# Side-chain replacements in a minibinder against MJ1027

The surface covered by the binder was a largely helical face of MJ1027, an uncharacterized protein from *Methanocaldococcus jannaschii*. On this face, a patch of phenylalanine, methionine and proline side chains lay among glutamates, arginines and lysines. The 94-residue minibinder met it with two helices and nearby loop residues.

Target sequence: MLFMKYEGEIAIGPVHPTMLEPHRLRLFIEDEIIKEAELVIGVNYRGIELIMEGLPPEKISILSEKICGICSHIHVWCNVTVTERGCDIEVPERAEYIRAIVEELERLHSHMLLFGHAFEVLGFETMAFRAFMIREPIMQILGEITGGRAQYSCPIIGGIRPRCNIKESKIPALLERLEKFEENLKKLLERTVNDPMIMSRIKDVGVLDKKTAKKLHALGPTARGSGIHSDMRKMGQVPVYDNFEFEEIVFDDGDVFSRLAVRFYECFESVKIIRQGLKDLPNLDKRIYNPNYELKEFKPIDVYNEAQRGQVYYSYGLDENGRVRQVKIRTPTATNLACMEAILPGHHVSDAELIIASCDPCFTCTDRMIVVKENKI

Starting binder sequence: STIKITVRVETNGKTTRFTYESKSPRELLELLERLDELMWKYGAEKLTVTVETDSPELVEMFAEQFEWDLRKYGFKEVRITYEGNKLTIRAEKE

Computed backbone of the complex, before any changes:
Amino acid sequence: MLFMKYEGEIAIGPVHPTMLEPHRLRLFIEDEIIKEAELVIGVNYRGIELIMEGLPPEKISILSEKICGICSHIHVWCNVTVTERGCDIEVPERAEYIRAIVEELERLHSHMLLFGHAFEVLGFETMAFRAFMIREPIMQILGEITGGRAQYSCPIIGGIRPRCNIKESKIPALLERLEKFEENLKKLLERTVNDPMIMSRIKDVGVLDKKTAKKLHALGPTARGSGIHSDMRKMGQVPVYDNFEFEEIVFDDGDVFSRLAVRFYECFESVKIIRQGLKDLPNLDKRIYNPNYELKEFKPIDVYNEAQRGQVYYSYGLDENGRVRQVKIRTPTATNLACMEAILPGHHVSDAELIIASCDPCFTCTDRMIVVKENKI
Amino acid sequence: STIKITVRVETNGKTTRFTYESKSPRELLELLERLDELMWKYGAEKLTVTVETDSPELVEMFAEQFEWDLRKYGFKEVRITYEGNKLTIRAEKE
Repeated sequence: MLFMKYEGEIAIGPVHPTMLEPHRLRLFIEDEIIKEAELVIGVNYRGIELIMEGLPPEKISILSEKICGICSHIHVWCNVTVTERGCDIEVPERAEYIRAIVEELERLHSHMLLFGHAFEVLGFETMAFRAFMIREPIMQILGEITGGRAQYSCPIIGGIRPRCNIKESKIPALLERLEKFEENLKKLLERTVNDPMIMSRIKDVGVLDKKTAKKLHALGPTARGSGIHSDMRKMGQVPVYDNFEFEEIVFDDGDVFSRLAVRFYECFESVKIIRQGLKDLPNLDKRIYNPNYELKEFKPIDVYNEAQRGQVYYSYGLDENGRVRQVKIRTPTATNLACMEAILPGHHVSDAELIIASCDPCFTCTDRMIVVKENKI
Repeated sequence: STIKITVRVETNGKTTRFTYESKSPRELLELLERLDELMWKYGAEKLTVTVETDSPELVEMFAEQFEWDLRKYGFKEVRITYEGNKLTIRAEKE
């Protein structure tokens, strides 16, 4: 019998009728073993960059928020920071603290969503239900602080929206809810690592070695699962994080377990950051906004931050009329998806969805995966 | 595992009832968002949530997590009862 070859496609990322094309991952399969994987880039950030050209910087924030439904806050934060730094706008310390608190809450709910998805892919339904139940209080905290469960619009140029100011009277209840979340997360982690059926599916599977991760410029937890130290919060790119004691989480084995473990332990670090931030807020000046800023012309500057999926990069300048010019936006999505081309060959096709999930694509739009099968003699 | 969740919500004397049955954990995300709308945005005054599942640990998680959250959001009378594999949470704002 001759070897059978298959070709499949998996749609990754948002599928919108108007603006964005999903990424596609083509699998070349022989006897249920993946022989090759080929990334077909579908998302076109150049189109978004062109739409932003010539707009006031306030309008860039609105468009930035719509790039990703799960990570909208980090995009808005990066955008306002470009204008603030380019125009030498002072941002109150309290506003920067709250920006960081909201971002760490965003990291928590995104990592929990990934855990639930990974367990679902593995067929561990009870664990998936647990992850989603543990996540829900974080969504409720975000709704209480920002007025929304998604697309919060918290940062504005020069500060934060008044609605997003955290009242001191609310802090004890927020801390209590975080403690409960932390307890439940610890139980989830213990159940995961102590379950031989789960561990057999994730340990030593989908290995991305450090050399390959460096060559492909892996970012975020994907890179940190392969032994690479790369976190914009630790590299001086986001100054407010200098106020918080937390650890960069790095694992060396580069397997699915390592990428998930990075995210699990990052959740505990995010809780530490949020707790410290909430405890510090009463001691900070009460200003949350600088009403007296002026926009000025500036040449493009670079801003980096750390989203839950990795480095986010924004660059633009303002012209003499206060209009945005030379927009460039980069997220870790394309580079981390490209790592899948290197990981997937040699694996059974049944592991593909798990390996892909462990690299954390935007799965709100990938809950359908399309596998196109072609026989080739 | 399967999970069956029945929700009865009373707002301004009107009763809304829906049942969620799932073989998919992803459907739970939609239920949690729906509950958030009913309880927090539309001013639910009485709530009855019944959870039936073959997972005792999931039942405990529902009981612990929702009792605390319901009291935080203004439900002062929260009662939890267990009948075999069935959990019932009843909550009233007064």

None of these binders was made or assayed, and all structures and outcomes were computed. Each trial was compared with the parent sequence, meaning the best design up to that point.

## The start of helix 1 and the preceding loop

Trial 1 made the replacement P25V at the start of binder helix 1, where the proline had rested against target Glu125, Ala128, Phe129 and Phe132. The substitution reduced predicted affinity for the target and was not retained. The variant could not be placed reliably, so its contacts were uncertain. Proline suits the first turn of a helix, and its compact ring may also have fitted this spot better than a branched side chain.

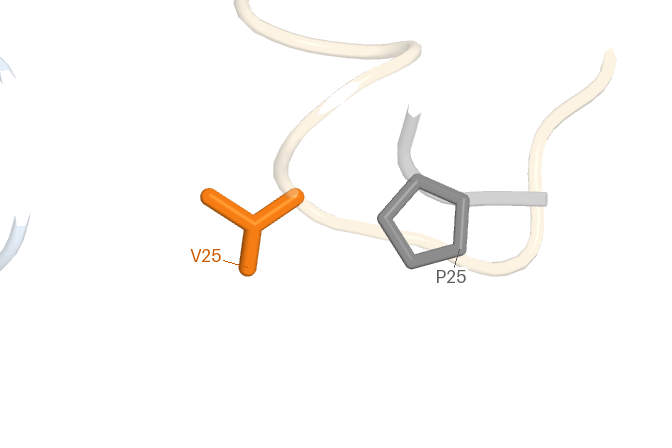
P25V, with the old binder overlaid on the new pose, the old side chain gray and the new one orange; target residues, blue in close-ups, are too distant to appear here. The close-ups each come from a single predicted structure, whose polar contacts are dashed; the description keeps to bonds found in a majority of the models.

Trial 2 introduced R26Q, removing an arginine that had formed a hydrogen bond with target His117 and a salt bridge with target Glu120. The variant was predicted to be affinity-preserving, and the parent sequence stood. No dependable pose emerged for it, although the outcome suggested that the arginine's polar contacts brought little net benefit.

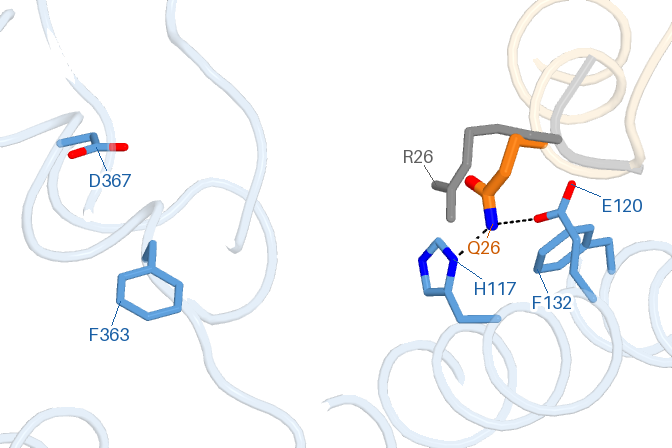
R26Q, shown with target His117, Glu120, Phe132, Phe363 and Asp367.

In trial 3, S22F replaced a loop serine that had made no consistent contact with the target. The replacement was expected to strengthen the complex greatly and was carried forward. Binder Phe22 lay against target Phe129, which also gained a contact with binder Met61, while binder Leu58 reached target Thr126. The added ring probably helped enclose Phe129, burying nonpolar surface that serine could not cover.

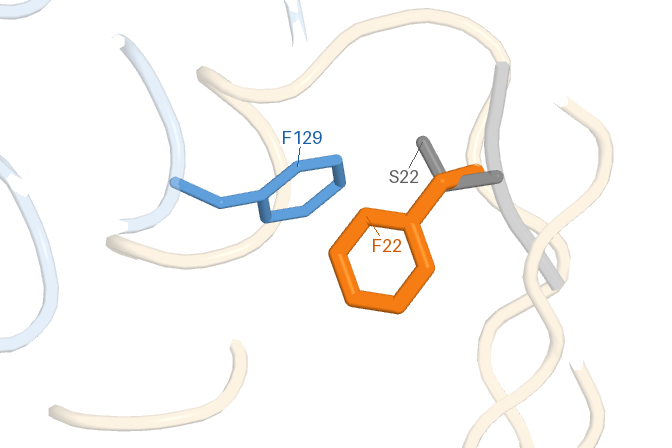
S22F, shown with target Phe129.

## Helix 2 and the central patch

Trial 4 placed D69Y in binder helix 2, where the aspartate had only grazed target Pro137. With this replacement, the binder was predicted to track the parent sequence closely, and it was not adopted. Tyr69 contacted target Glu136, Pro137 and Gln140, forming hydrogen bonds with Glu136 and Gln140. Losses elsewhere may have offset these gains, since binder Tyr73 gave up its own hydrogen bond to Gln140 and binder Glu64 its salt bridge to target Lys180.

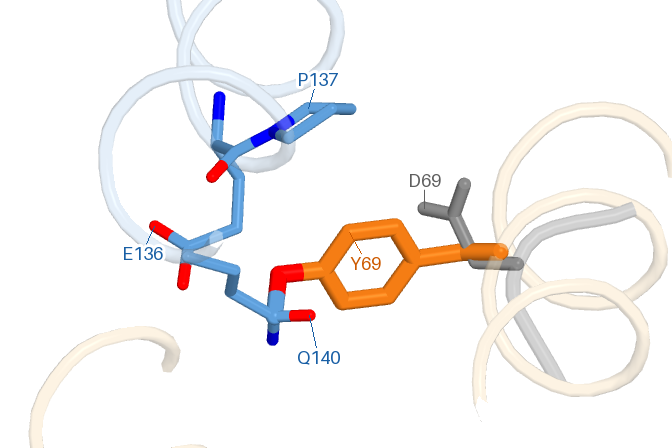
D69Y, shown with target Glu136, Pro137 and Gln140.

Trial 5 examined M61W, at a methionine that had nestled among target Phe129, Arg130 and Met133. As modeled, the replacement appeared to impair binding severely, so methionine was kept. The variant had no trustworthy pose from which to read contacts. A plausible explanation was that the large, rigid indole did not fit a space occupied by a slender, flexible chain.

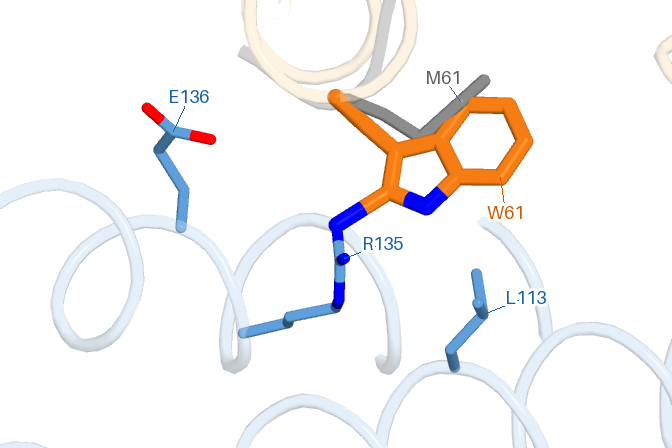
M61W, with the old binder overlaid on the new pose and target Leu113, Arg135 and Glu136 drawn.

Trial 6 returned to binder Asp69, with its marginal contact to target Pro137, and made the replacement D69I. The substitution greatly enhanced predicted affinity and entered the parent sequence. Ile69 packed against target Met133, Glu136 and Pro137 and made a backbone hydrogen bond to target Gln140. Removing a negative charge near Glu136 may have helped, but tyrosine had done that too without benefit. The likelier advantage was the fit of a compact aliphatic group against Met133 and Pro137.

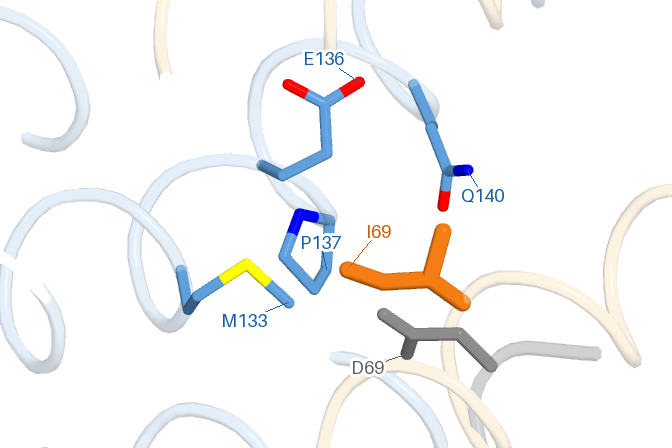
D69I, shown with target Met133, Glu136, Pro137 and Gln140.

In trial 7, E64Y replaced a glutamate that had formed salt bridges with target Lys180 and Lys187. The variant was computed to be affinity-preserving and was not carried forward. Tyr64 lay along Lys180 and formed a hydrogen bond with it. Salt bridges at the edge of an interface often contribute little because water competes for the charges, so the exchange may have been roughly even.

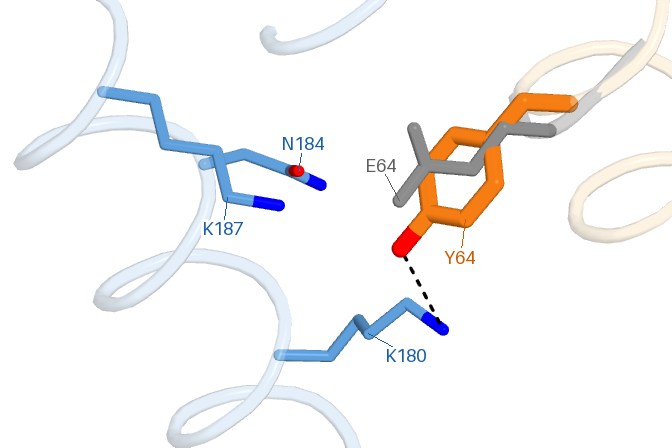
E64Y, shown with target Lys180, Asn184 and Lys187.

Trial 8 combined two replacements, M61Y/Q65I. Binder Met61 had contacted target Phe129, Arg130 and Met133, while binder Gln65 had touched Met133 and formed a hydrogen bond with target Asn184. The pair was expected to weaken the complex greatly and was discarded. Tyr61 met target Arg130, Met133, Ile134 and Asn184 but not Phe129, and Ile65 met target Met133, Glu136 and Pro137. Binder Phe22 also lost its contact with Phe129. Disrupted packing around that ring was a possible cause, although the effects of the two replacements could not be separated.

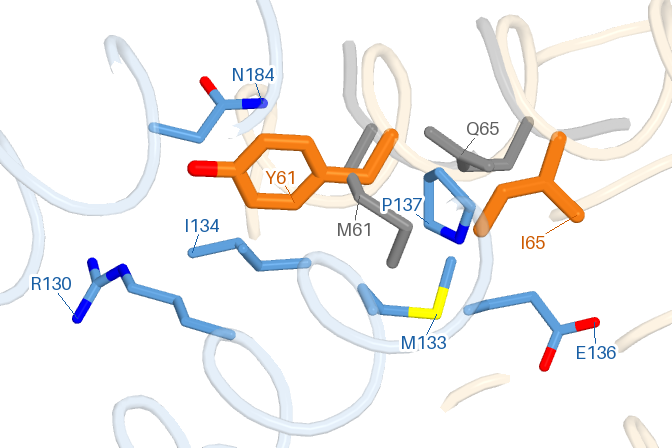
M61Y/Q65I, with the old binder overlaid on the new pose and target Arg130, Met133, Ile134, Glu136, Pro137 and Asn184 drawn.

## The C-terminal portions of both helices

Trial 9 introduced W40K/K72Q. Binder Trp40 had rested on target Glu144, and binder Lys72 had lain against target Arg177, bringing like charges together. With both replacements included, the binder was predicted to outbind the parent sequence, and both were retained. Gln72 formed a hydrogen bond with Arg177 and packed against it and target Gln140, while binder Trp68 gained a contact with target Pro137. Lys40 only skimmed target Gly143, Gly147, Gly148 and Arg149. Exchanging repulsion for a hydrogen bond offered a reasonable explanation, but neither replacement was tested alone.

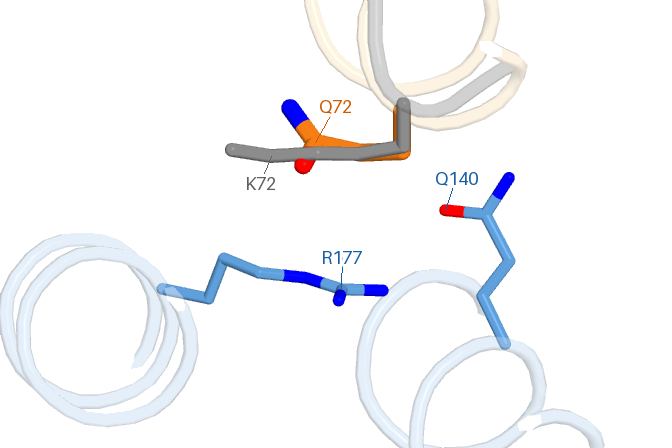
K72Q, shown with target Gln140 and Arg177.

In trial 10, K40S/F66M replaced that loosely engaged lysine together with a phenylalanine that had contacted target Met133. In the model, the pair appeared to impair binding, and the parent sequence was unchanged. Ser40 made no persistent target contact, and Met66 still touched Met133. These small differences did not explain the decline or show which replacement caused it.

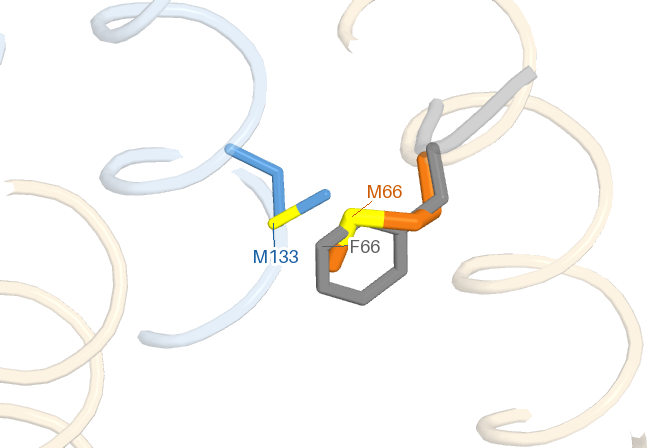
F66M, shown with target Met133.

## The first turn of helix 1

Trial 11 reversed a charge with R26E. The arginine had formed a hydrogen bond with target His117 and both a salt bridge and a backbone hydrogen bond with target Glu120, while lying near the positive charge of target Arg368. The substitution was neutral with respect to predicted affinity and was not kept. Glu26 rested on His117, close to the negative charge of Glu120. With both signs present nearby, this site may have had little preference for either, consistent with the earlier glutamine result.

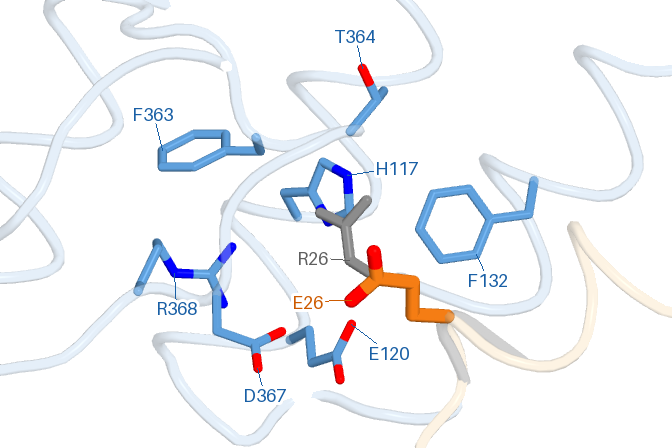
R26E, shown with target residues including His117, Glu120, Asp367 and Arg368.

Trial 12 applied P25K to the proline that packed against target Glu120, Glu125, Ala128, Phe129 and Phe132. The variant was predicted to be affinity-lowering, so proline remained. Lys25 contacted target Glu120, Phe132 and Thr366, with a hydrogen bond to target His117 and a backbone hydrogen bond to Glu120. It no longer packed against Glu125, Ala128 or Phe129, and binder Arg26 lost its bonds to His117 and Glu120. Together with the valine result, this suggested that the shape or rigidity of proline mattered here.

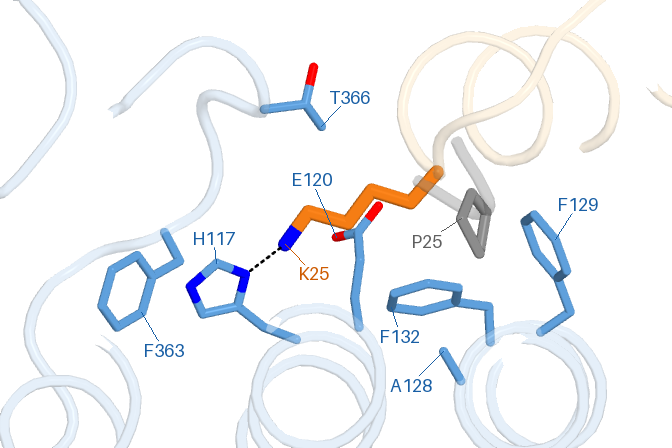
P25K, shown with target residues including His117, Glu120, Phe129, Phe132 and Thr366.

## The glycine-rich target loop and other contact sites

Trial 13 tested D36W/M61F. Binder Asp36 had formed a salt bridge with target Arg149 while lying near the like charge of target Glu136, and binder Met61 had contacted target Phe129, Arg130 and Met133. The pair was expected to leave the strength of the complex about unchanged and was not adopted. Trp36 lay against target Gly143 and Arg149, and Phe61 against target Arg130, Met133 and Ile134. Binder Glu33 gained a salt bridge to Arg149, whereas binder Ile69 lost contact with target Met133 and Pro137, so gains and losses may have balanced. In this combination at least, position 61 appeared to tolerate an aromatic side chain smaller than tryptophan and without the hydroxyl of tyrosine.

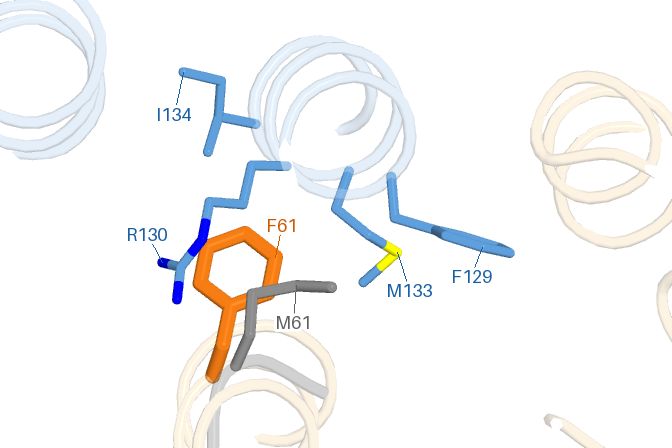
M61F, shown with target Phe129, Arg130, Met133 and Ile134.

In trial 14, S24H/K40Y replaced a serine that had brushed target Glu120 and the lysine that had skimmed target Gly143 and the loop from Gly147 to Arg149. With these replacements, the binder was predicted to stay level with the parent sequence, which was retained. His24 made only slight contact with Glu120, as did Tyr40 with Gly147. Both probably sat too far toward the periphery for a ring to bury much surface.

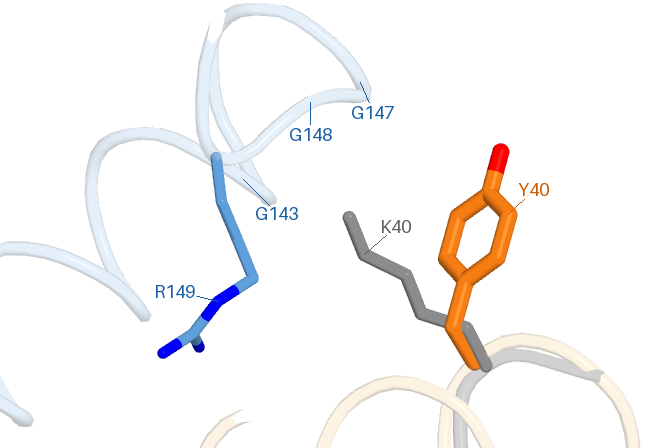
K40Y, shown with target Gly143, Gly147, Gly148 and Arg149.

## The interface as a whole

The best design carried S22F/W40K/D69I/K72Q. It was predicted to bind far better than the starting sequence, and its interface was modeled with confidence.

Final binder sequence: STIKITVRVETNGKTTRFTYEFKSPRELLELLERLDELMKKYGAEKLTVTVETDSPELVEMFAEQFEWILRQYGFKEVRITYEGNKLTIRAEKE

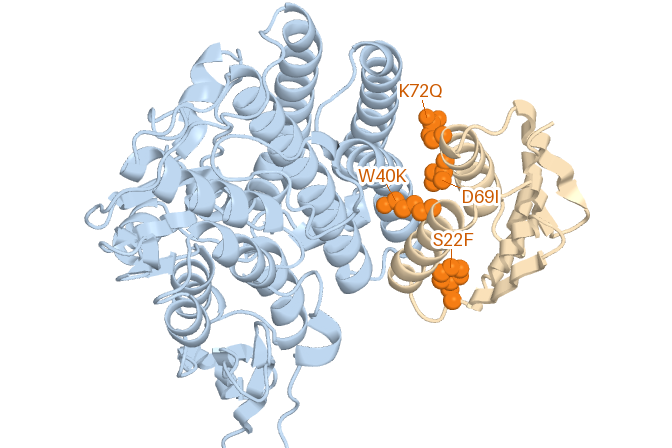
The whole final complex, with the target pale blue, the binder pale orange and the side chains that differ from the start shown as orange spheres.

The predictions favored continuous nonpolar cover over target Phe129, Phe132, Met133 and Pro137. The large gains came from an aromatic ring at binder position 22 and a compact aliphatic side chain at position 69. These extended a binder surface that included Pro25, Leu28, Leu29, Leu32, Leu58, Met61, Phe62 and Phe66. At the rim, a neutral hydrogen-bonding glutamine at position 72, facing target Arg177, was favored in combination with binder Lys40. Binder positions 26 and 64 accepted different chemistry without gain, despite their salt bridges.

The predictions argued against valine or lysine at position 25, tryptophan at position 61, and the pairs M61Y/Q65I and K40S/F66M. Overall, they favored side chains sized to fit the hydrophobic patch over added bulk or extra polar contacts alone.